# Fitting a nanobody to a helix of mixed chemistry

A helix that interleaves hydrophobic side chains with arginines poses an awkward problem: a binder must cover the greasy patches without burying a charge that has no partner. This one belonged to a bacterial TfoX C-terminal domain-containing protein, and the binder was a 125-residue nanobody. The structures were models, and every effect on binding came from a computer's assessment of the predicted interface, with nothing measured.

Target sequence: MSASTIQPFPEREREALLGIDNVGPAMVGFVEMLGIHGMSDLARADAAILRMRINAHLGEPRLNTMGEDALKAMIATARTYLNDQG

Starting nanobody: QVQLQESGGGLVQAGGSLRLSCAASGRTLSSDGIGWFRKAPGKEREFVAAIASSGRIPYYADSVKGRFAFSRDNAKNTVYLQMNSLKPEDTAVYYCVAESDDYDDDRGWVGTLYWGQGTQVTVSS

Modelled complex:
Amino acid sequence: MSASTIQPFPEREREALLGIDNVGPAMVGFVEMLGIHGMSDLARADAAILRMRINAHLGEPRLNTMGEDALKAMIATARTYLNDQG
Amino acid sequence: QVQLQESGGGLVQAGGSLRLSCAASGRTLSSDGIGWFRKAPGKEREFVAAIASSGRIPYYADSVKGRFAFSRDNAKNTVYLQMNSLKPEDTAVYYCVAESDDYDDDRGWVGTLYWGQGTQVTVSS
């Protein structure tokens, strides 16, 4: 996935993610850098794998265990979001 | 210190197979998140496959799913990447990465990334 093709989450999905207490625009942006910009892809992800991928991409600073918890919350939100759409 | 050594790279014709190995010393991989990344000339480093420290199910990049298989041999402290149906686009230096979680009394869990030196895979058309 190249940086020149980074796409954002759709507005409604982004708003749902930003509603999470420990999730801000930077965290959403980190996920988007990996090429994940939809709740379907996010719901299938693993928080520890996303953390590794983000840390590998950024180099420094690296996400800690609090960052992984934020990713867990984002994934849980994605799963709930899709279930409610269904 | 943790040392990761990749092996198994080489030159192979399109459609062929290779098996990469990553052996660790100084740390037991069974408790680590373990992944494979690759870097091709003119491209950013990209995720290939990984397994979480708490999980047993590998995750794969879409570009390799169905063709590559991640496995782990805890007795040998080694992980493998079986690469089948290789394409010229798979040409890259492949890196093994370990991420360990350490517990700190003041901060909780803290992650550390350990990178191998890389092994070259070249797929000819």

Numbering runs sequentially along each chain, without an antibody scheme. Every mutation was in the nanobody, and each variant was compared with the parent sequence, the best design up to that point.

At the start, framework residues Phe37, Phe47 and Trp115 lay against the target's Ile49, Met52, Arg53 and Ala56. In the CDR3 loop, Glu99 and Asp101 both formed salt bridges to target Arg51.

## Around the target's Arg51

The first variant combined Ile51 to Thr in CDR2 with Glu99 to Tyr and Gly111 to Ser in CDR3. It came out far behind in the prediction. Tyr99 still leaned on target Arg51 and Met52, but the glutamate's salt bridge and its hydrogen bond to target Asn55 were gone. A new hydrogen bond from Ser111 to that arginine was probably a poor substitute.

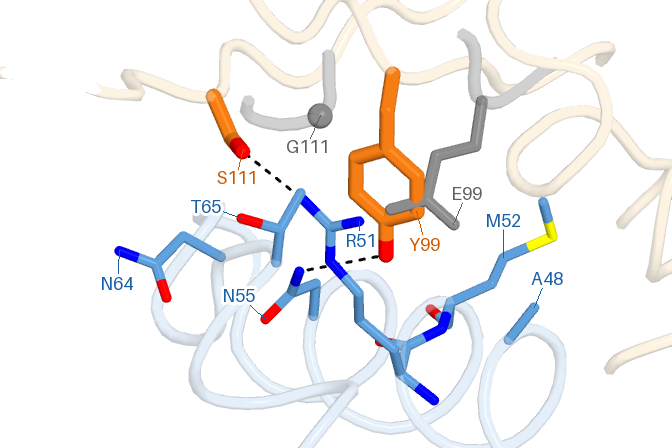
Glu99 to Tyr and Gly111 to Ser near target Arg51, Met52 and Asn55, with old side chains gray, new ones orange and the target blue. The close-ups each come from a single predicted structure, whose polar contacts are dashed; the text follows the consensus of the predictions, so the two can differ.

Glu99 to Asp with Ser100 to Tyr was predicted to improve binding. The shorter acid kept the glutamate's contacts and added a hydrogen bond to the backbone of target Met52, while the binder's Asp101 gained one to target Thr65. Tyr100 only grazed target Arg51, so the aspartate seemed the likelier cause. Both mutations entered the parent sequence.

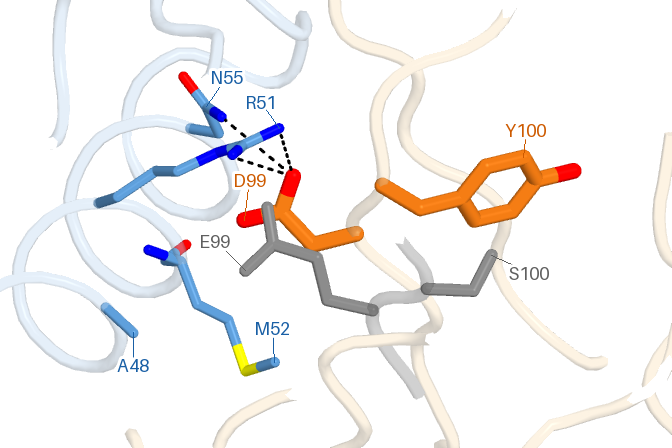
Glu99 to Asp and Ser100 to Tyr beside target Arg51, Met52 and Asn55.

Together, Gly33 to Asp in CDR1, Tyr59 to Arg in CDR2 and Gly111 to Phe were predicted to be about neutral. Asp33 formed another salt bridge to target Arg51, Arg59 bonded to the backbone of target Arg44, and Phe111 met target Asn64 and Thr65. Asp99 lost its backbone hydrogen bond, however, so gains and losses may have cancelled. The parent sequence stayed.

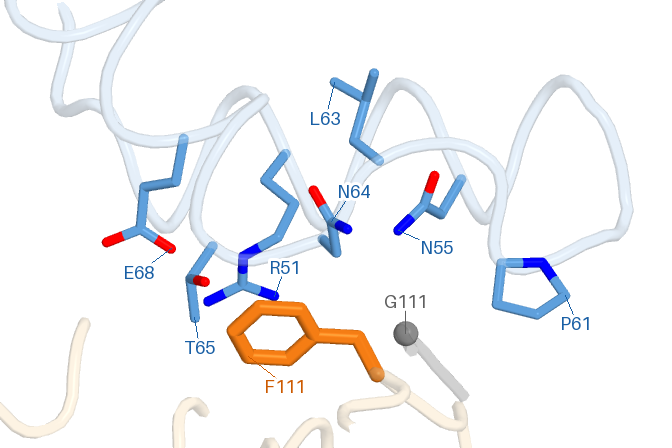
Gly111 to Phe near target Arg51, Asn64 and Thr65.

Gly111 to Ser paired with Leu113 to Tyr ranked far worse. The leucine had rested on target Asn55, Glu60 and Pro61, where an aromatic ring might not fit. The model could not place this variant reliably, leaving that explanation a guess.

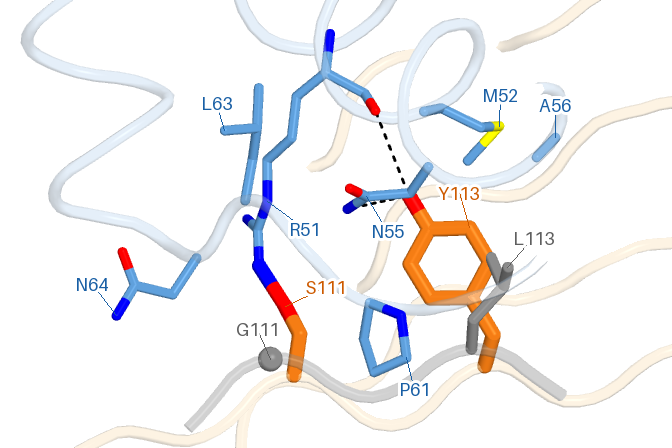
Leu113 to Tyr and Gly111 to Ser near target Asn55, Pro61 and Asn64.

## The face over Ile49 and Met52

With Gly35 to Leu in CDR1 and Trp109 to Thr in CDR3, the design came out behind in the prediction. Leu35 reached target Met52 and Ala56, and Thr109 made a backbone hydrogen bond to target Asn64. But the binder's Phe37 lost target Met52 and Arg53, and Phe47 lost target Ile49. Filling the space above the glycine may have pushed these rings off the helix.

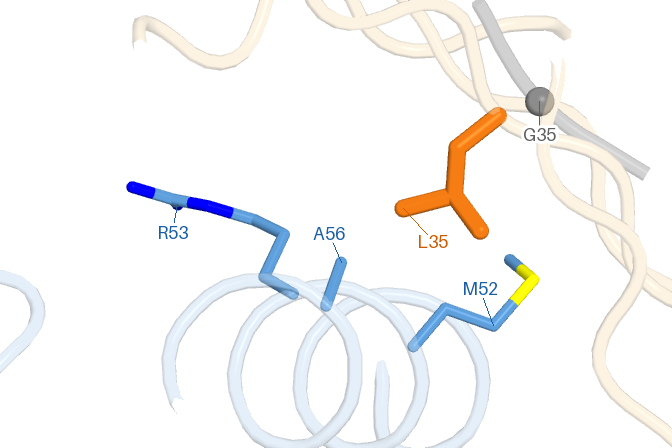
Gly35 to Leu facing target Met52, Arg53 and Ala56.

Ala52 to Trp, Asp99 to Leu and Val110 to Trp were predicted to impair binding severely. No dependable complex emerged. Leucine could not reproduce the aspartate's pairing with target Arg51, and a tryptophan at 52 may have crowded target Ala48 and Ile49.

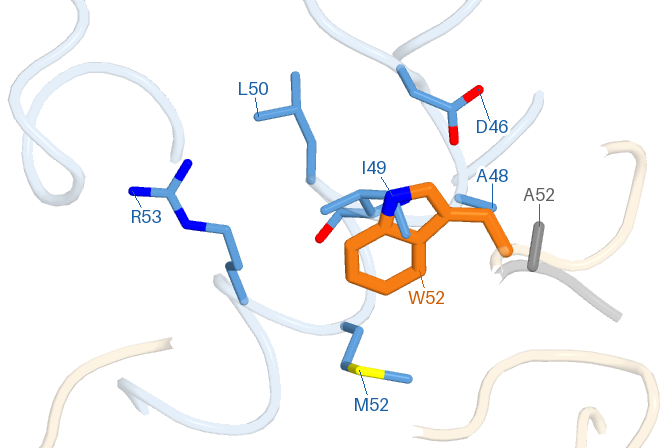
Ala52 to Trp near target Ala48 and Ile49, overlaid on the parent's pose.

The next variant, Gly35 to Asn, Tyr59 to Phe and Gly111 to Ala, ranked far worse. Its position on the target was uncertain. It put a polar amide beside the hydrophobic target Met52 and removed a hydroxyl from the ring covering target Asp46 and Ile49, but the three effects could not be separated.

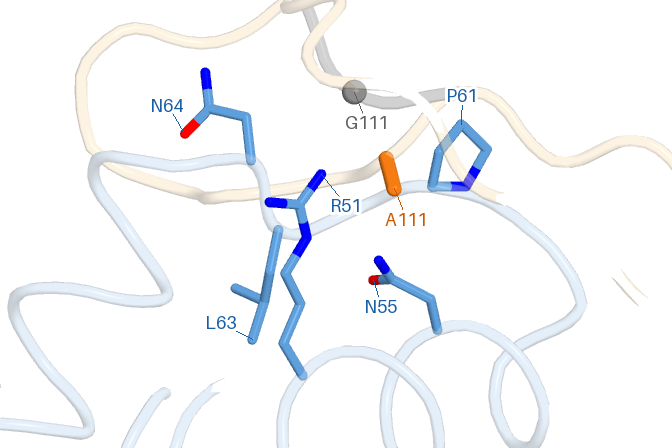
Gly111 to Ala near target Pro61, Leu63 and Asn64, overlaid on the parent's pose.

Gly35 to Ser with Thr112 to Ile was predicted to be strongly deleterious. The original residues had only brushed target Met52 and Pro61, respectively, and the variant had no trustworthy pose, so contacts explained little. Still, a third replacement of Gly35 had now accompanied a setback, suggesting little room there.

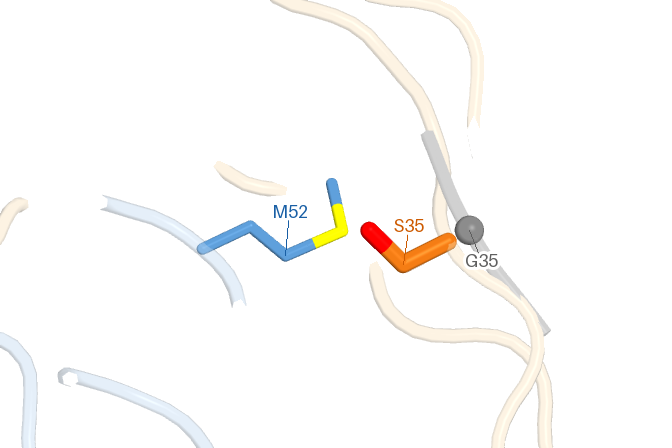
Gly35 to Ser beside target Met52, overlaid on the parent's pose.

Combining Ala50 to Arg, Tyr59 to Val and Asp101 to Pro left the design far behind in the prediction. The model found no convincing arrangement. Ala50 had sat against target Met52, an unpromising place for a long, charged side chain. Proline also removed the acid that had bridged to target Arg51 and hydrogen-bonded to Thr65.

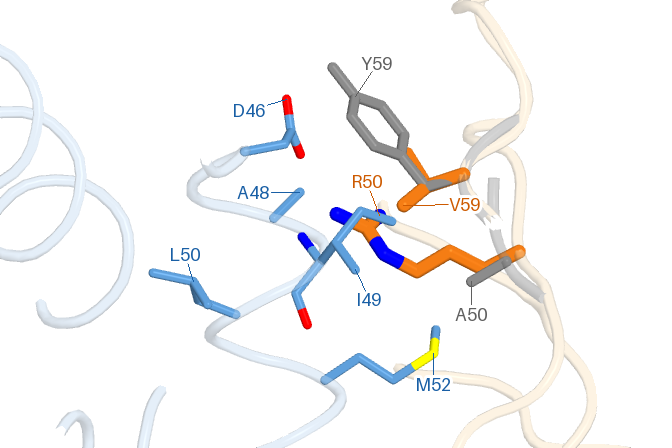
Ala50 to Arg and Tyr59 to Val near target Asp46, Ile49 and Met52, overlaid on the parent's pose.

## The Pro61 to Asn64 loop and the helix beside it

Ala52 to Ser, Gly111 to Ala and Thr112 to Ala ranked better as a set. Where glycine had made only glancing contact, Ala111 settled against the target loop from Pro61 to Asn64, its methyl plausibly filling a shallow gap. Ser52 and Ala112 hardly touched the target. All three were carried forward, which suggested that Ala111's earlier poor showing came from its companions.

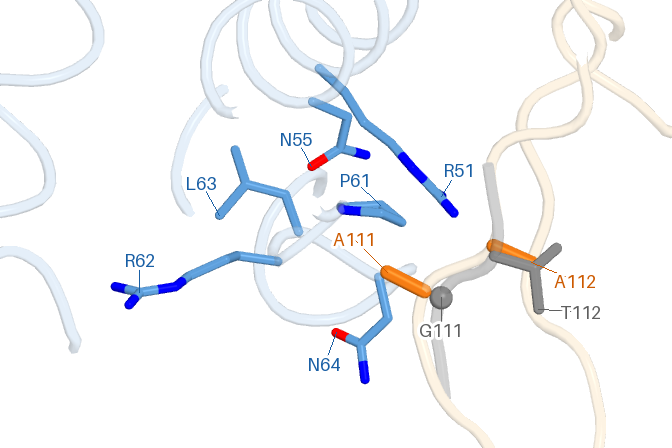
Gly111 to Ala and Thr112 to Ala by target Pro61, Arg62, Leu63 and Asn64.

Ile51 to Val, Tyr59 to Asp and Tyr100 to Phe were predicted to impair binding greatly. Asp59 kept contact with target Ile49 but lost the tyrosine's contact with target Asp46, perhaps because the two acids repelled each other. Ala111 also slipped off target Arg62 and Leu63, while positions 51 and 100 remained peripheral.

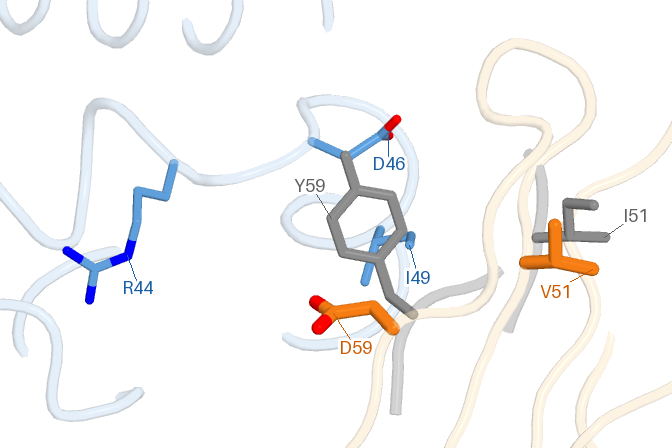
Tyr59 to Asp and Ile51 to Val near target Arg44, Asp46 and Ile49.

A variant carrying Gly33 to Arg and Tyr100 to Trp ranked worse. Arg33 found a salt bridge with target Glu68 but sat close to the like charge of target Arg51, which may have outweighed it. Trp100 added no firm contact, and the binder's Ala50 came away from target Met52.

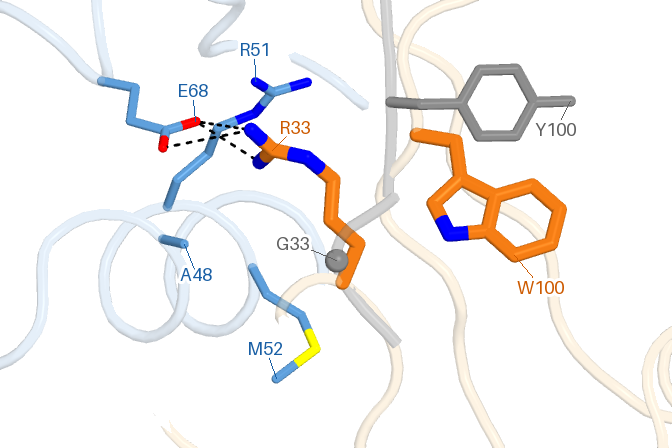
Gly33 to Arg and Tyr100 to Trp near target Arg51, Met52 and Glu68.

For Tyr100 to Phe, Ala111 to Tyr and Leu113 to Glu, the predicted effect was strongly deleterious. No reliable pose was found. Glutamate brought charge to the largely nonpolar patch at target Ala56 and Pro61. Tyr111 may have contributed, although a phenylalanine there had been tolerated in an earlier combination.

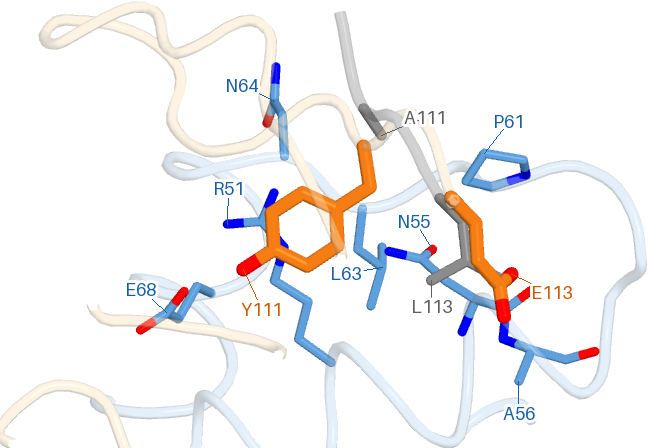
Ala111 to Tyr and Leu113 to Glu near target Ala56, Pro61 and Asn64, overlaid on the parent's pose.

Gly35 to Arg, Ser52 to Gln and Asp99 to Tyr came out far behind in the prediction. The complex was again poorly defined. This variant both removed an acid partnering target Arg51 and put a large side chain over target Met52, and either could have been enough.

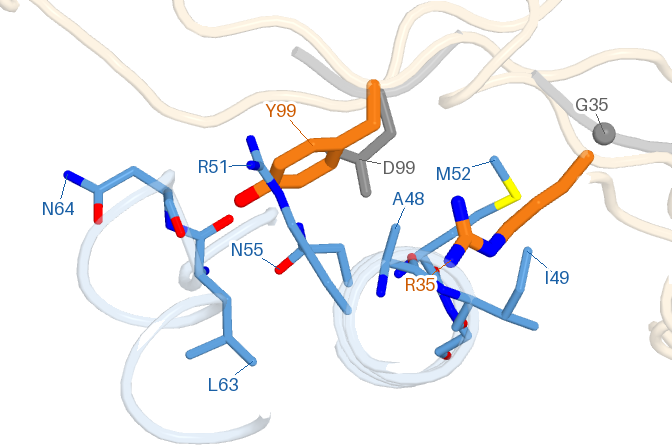
Asp99 to Tyr and Gly35 to Arg near target Arg51, Met52 and Asn55, overlaid on the parent's pose.

## CDR2 and CDR3 at the edges of the site

Ser54 to Tyr, Gly55 to Ser and Leu113 to Met were predicted to be beneficial. Two CDR2 positions without steady contacts now had them: Tyr54 rested on target Lys72, and Ser55 hydrogen-bonded to target Asp46, as did the neighboring Ser52. The flexible Met113 kept the leucine's contacts with target Asn55, Ala56 and Pro61 and also reached Met52. Credit could not be divided, and all three joined the parent sequence.

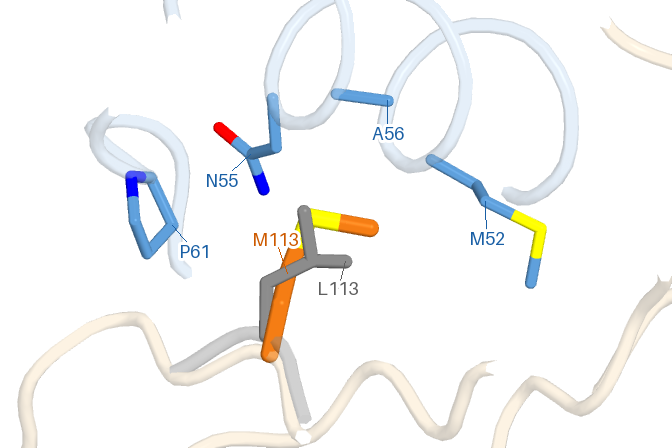
Leu113 to Met against target Met52, Asn55, Ala56 and Pro61.

Gly33 to Thr, Tyr54 to Ser and Ala111 to Ser together ranked worse. Thr33 touched target Met52, and Ser111 hydrogen-bonded to target Arg51, Asn55 and the Leu63 backbone. Yet position 54 lost target Lys72, and position 111 no longer packed against target Arg62 and Leu63. The new bonds perhaps failed to repay that packing and the cost of burying a hydroxyl.

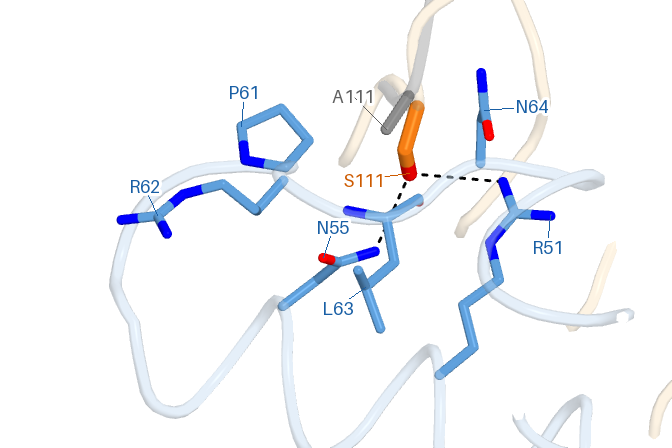
Ala111 to Ser among target Arg51, Asn55 and the Pro61 to Asn64 loop.

## What this target wants

The best design carried Ser52, Tyr54, Ser55, Asp99, Tyr100, Ala111, Ala112 and Met113. It ranked far better than the starting nanobody, with a confidently predicted interface.

Final nanobody: QVQLQESGGGLVQAGGSLRLSCAASGRTLSSDGIGWFRKAPGKEREFVAAISSYSRIPYYADSVKGRFAFSRDNAKNTVYLQMNSLKPEDTAVYYCVADYDDYDDDRGWVAAMYWGQGTQVTVSS

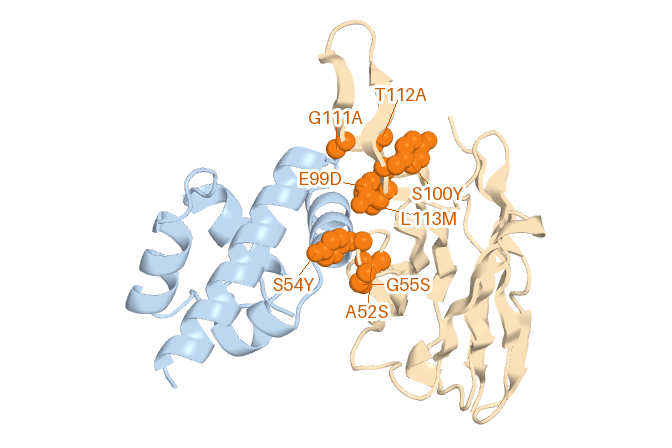
The final complex, with the target pale blue, the binder pale orange and the side chains changed from the start as orange spheres.

The predictions favored acids at binder positions 99 and 101 to pair with target Arg51, and a hydrophobic face of Phe37, Phe47, Ala50 and Trp115 over target Ile49, Met52 and Ala56. They also favored alanine at 111 against the target loop and a flexible nonpolar residue at 113. In CDR2, the preferred design had small hydroxyl side chains at 52 and 55 for target Asp46, Tyr59 covering target Ile49, and Tyr54 on target Lys72.

Because mutations came in groups, the warnings are inferences. The predictions argued against losing either CDR3 acid, replacing Gly35, putting serine at 111, or setting like charges beside target Arg51 or Asp46. Extra hydrogen bonds did not ensure a better ranking when existing packing or salt bridges were lost.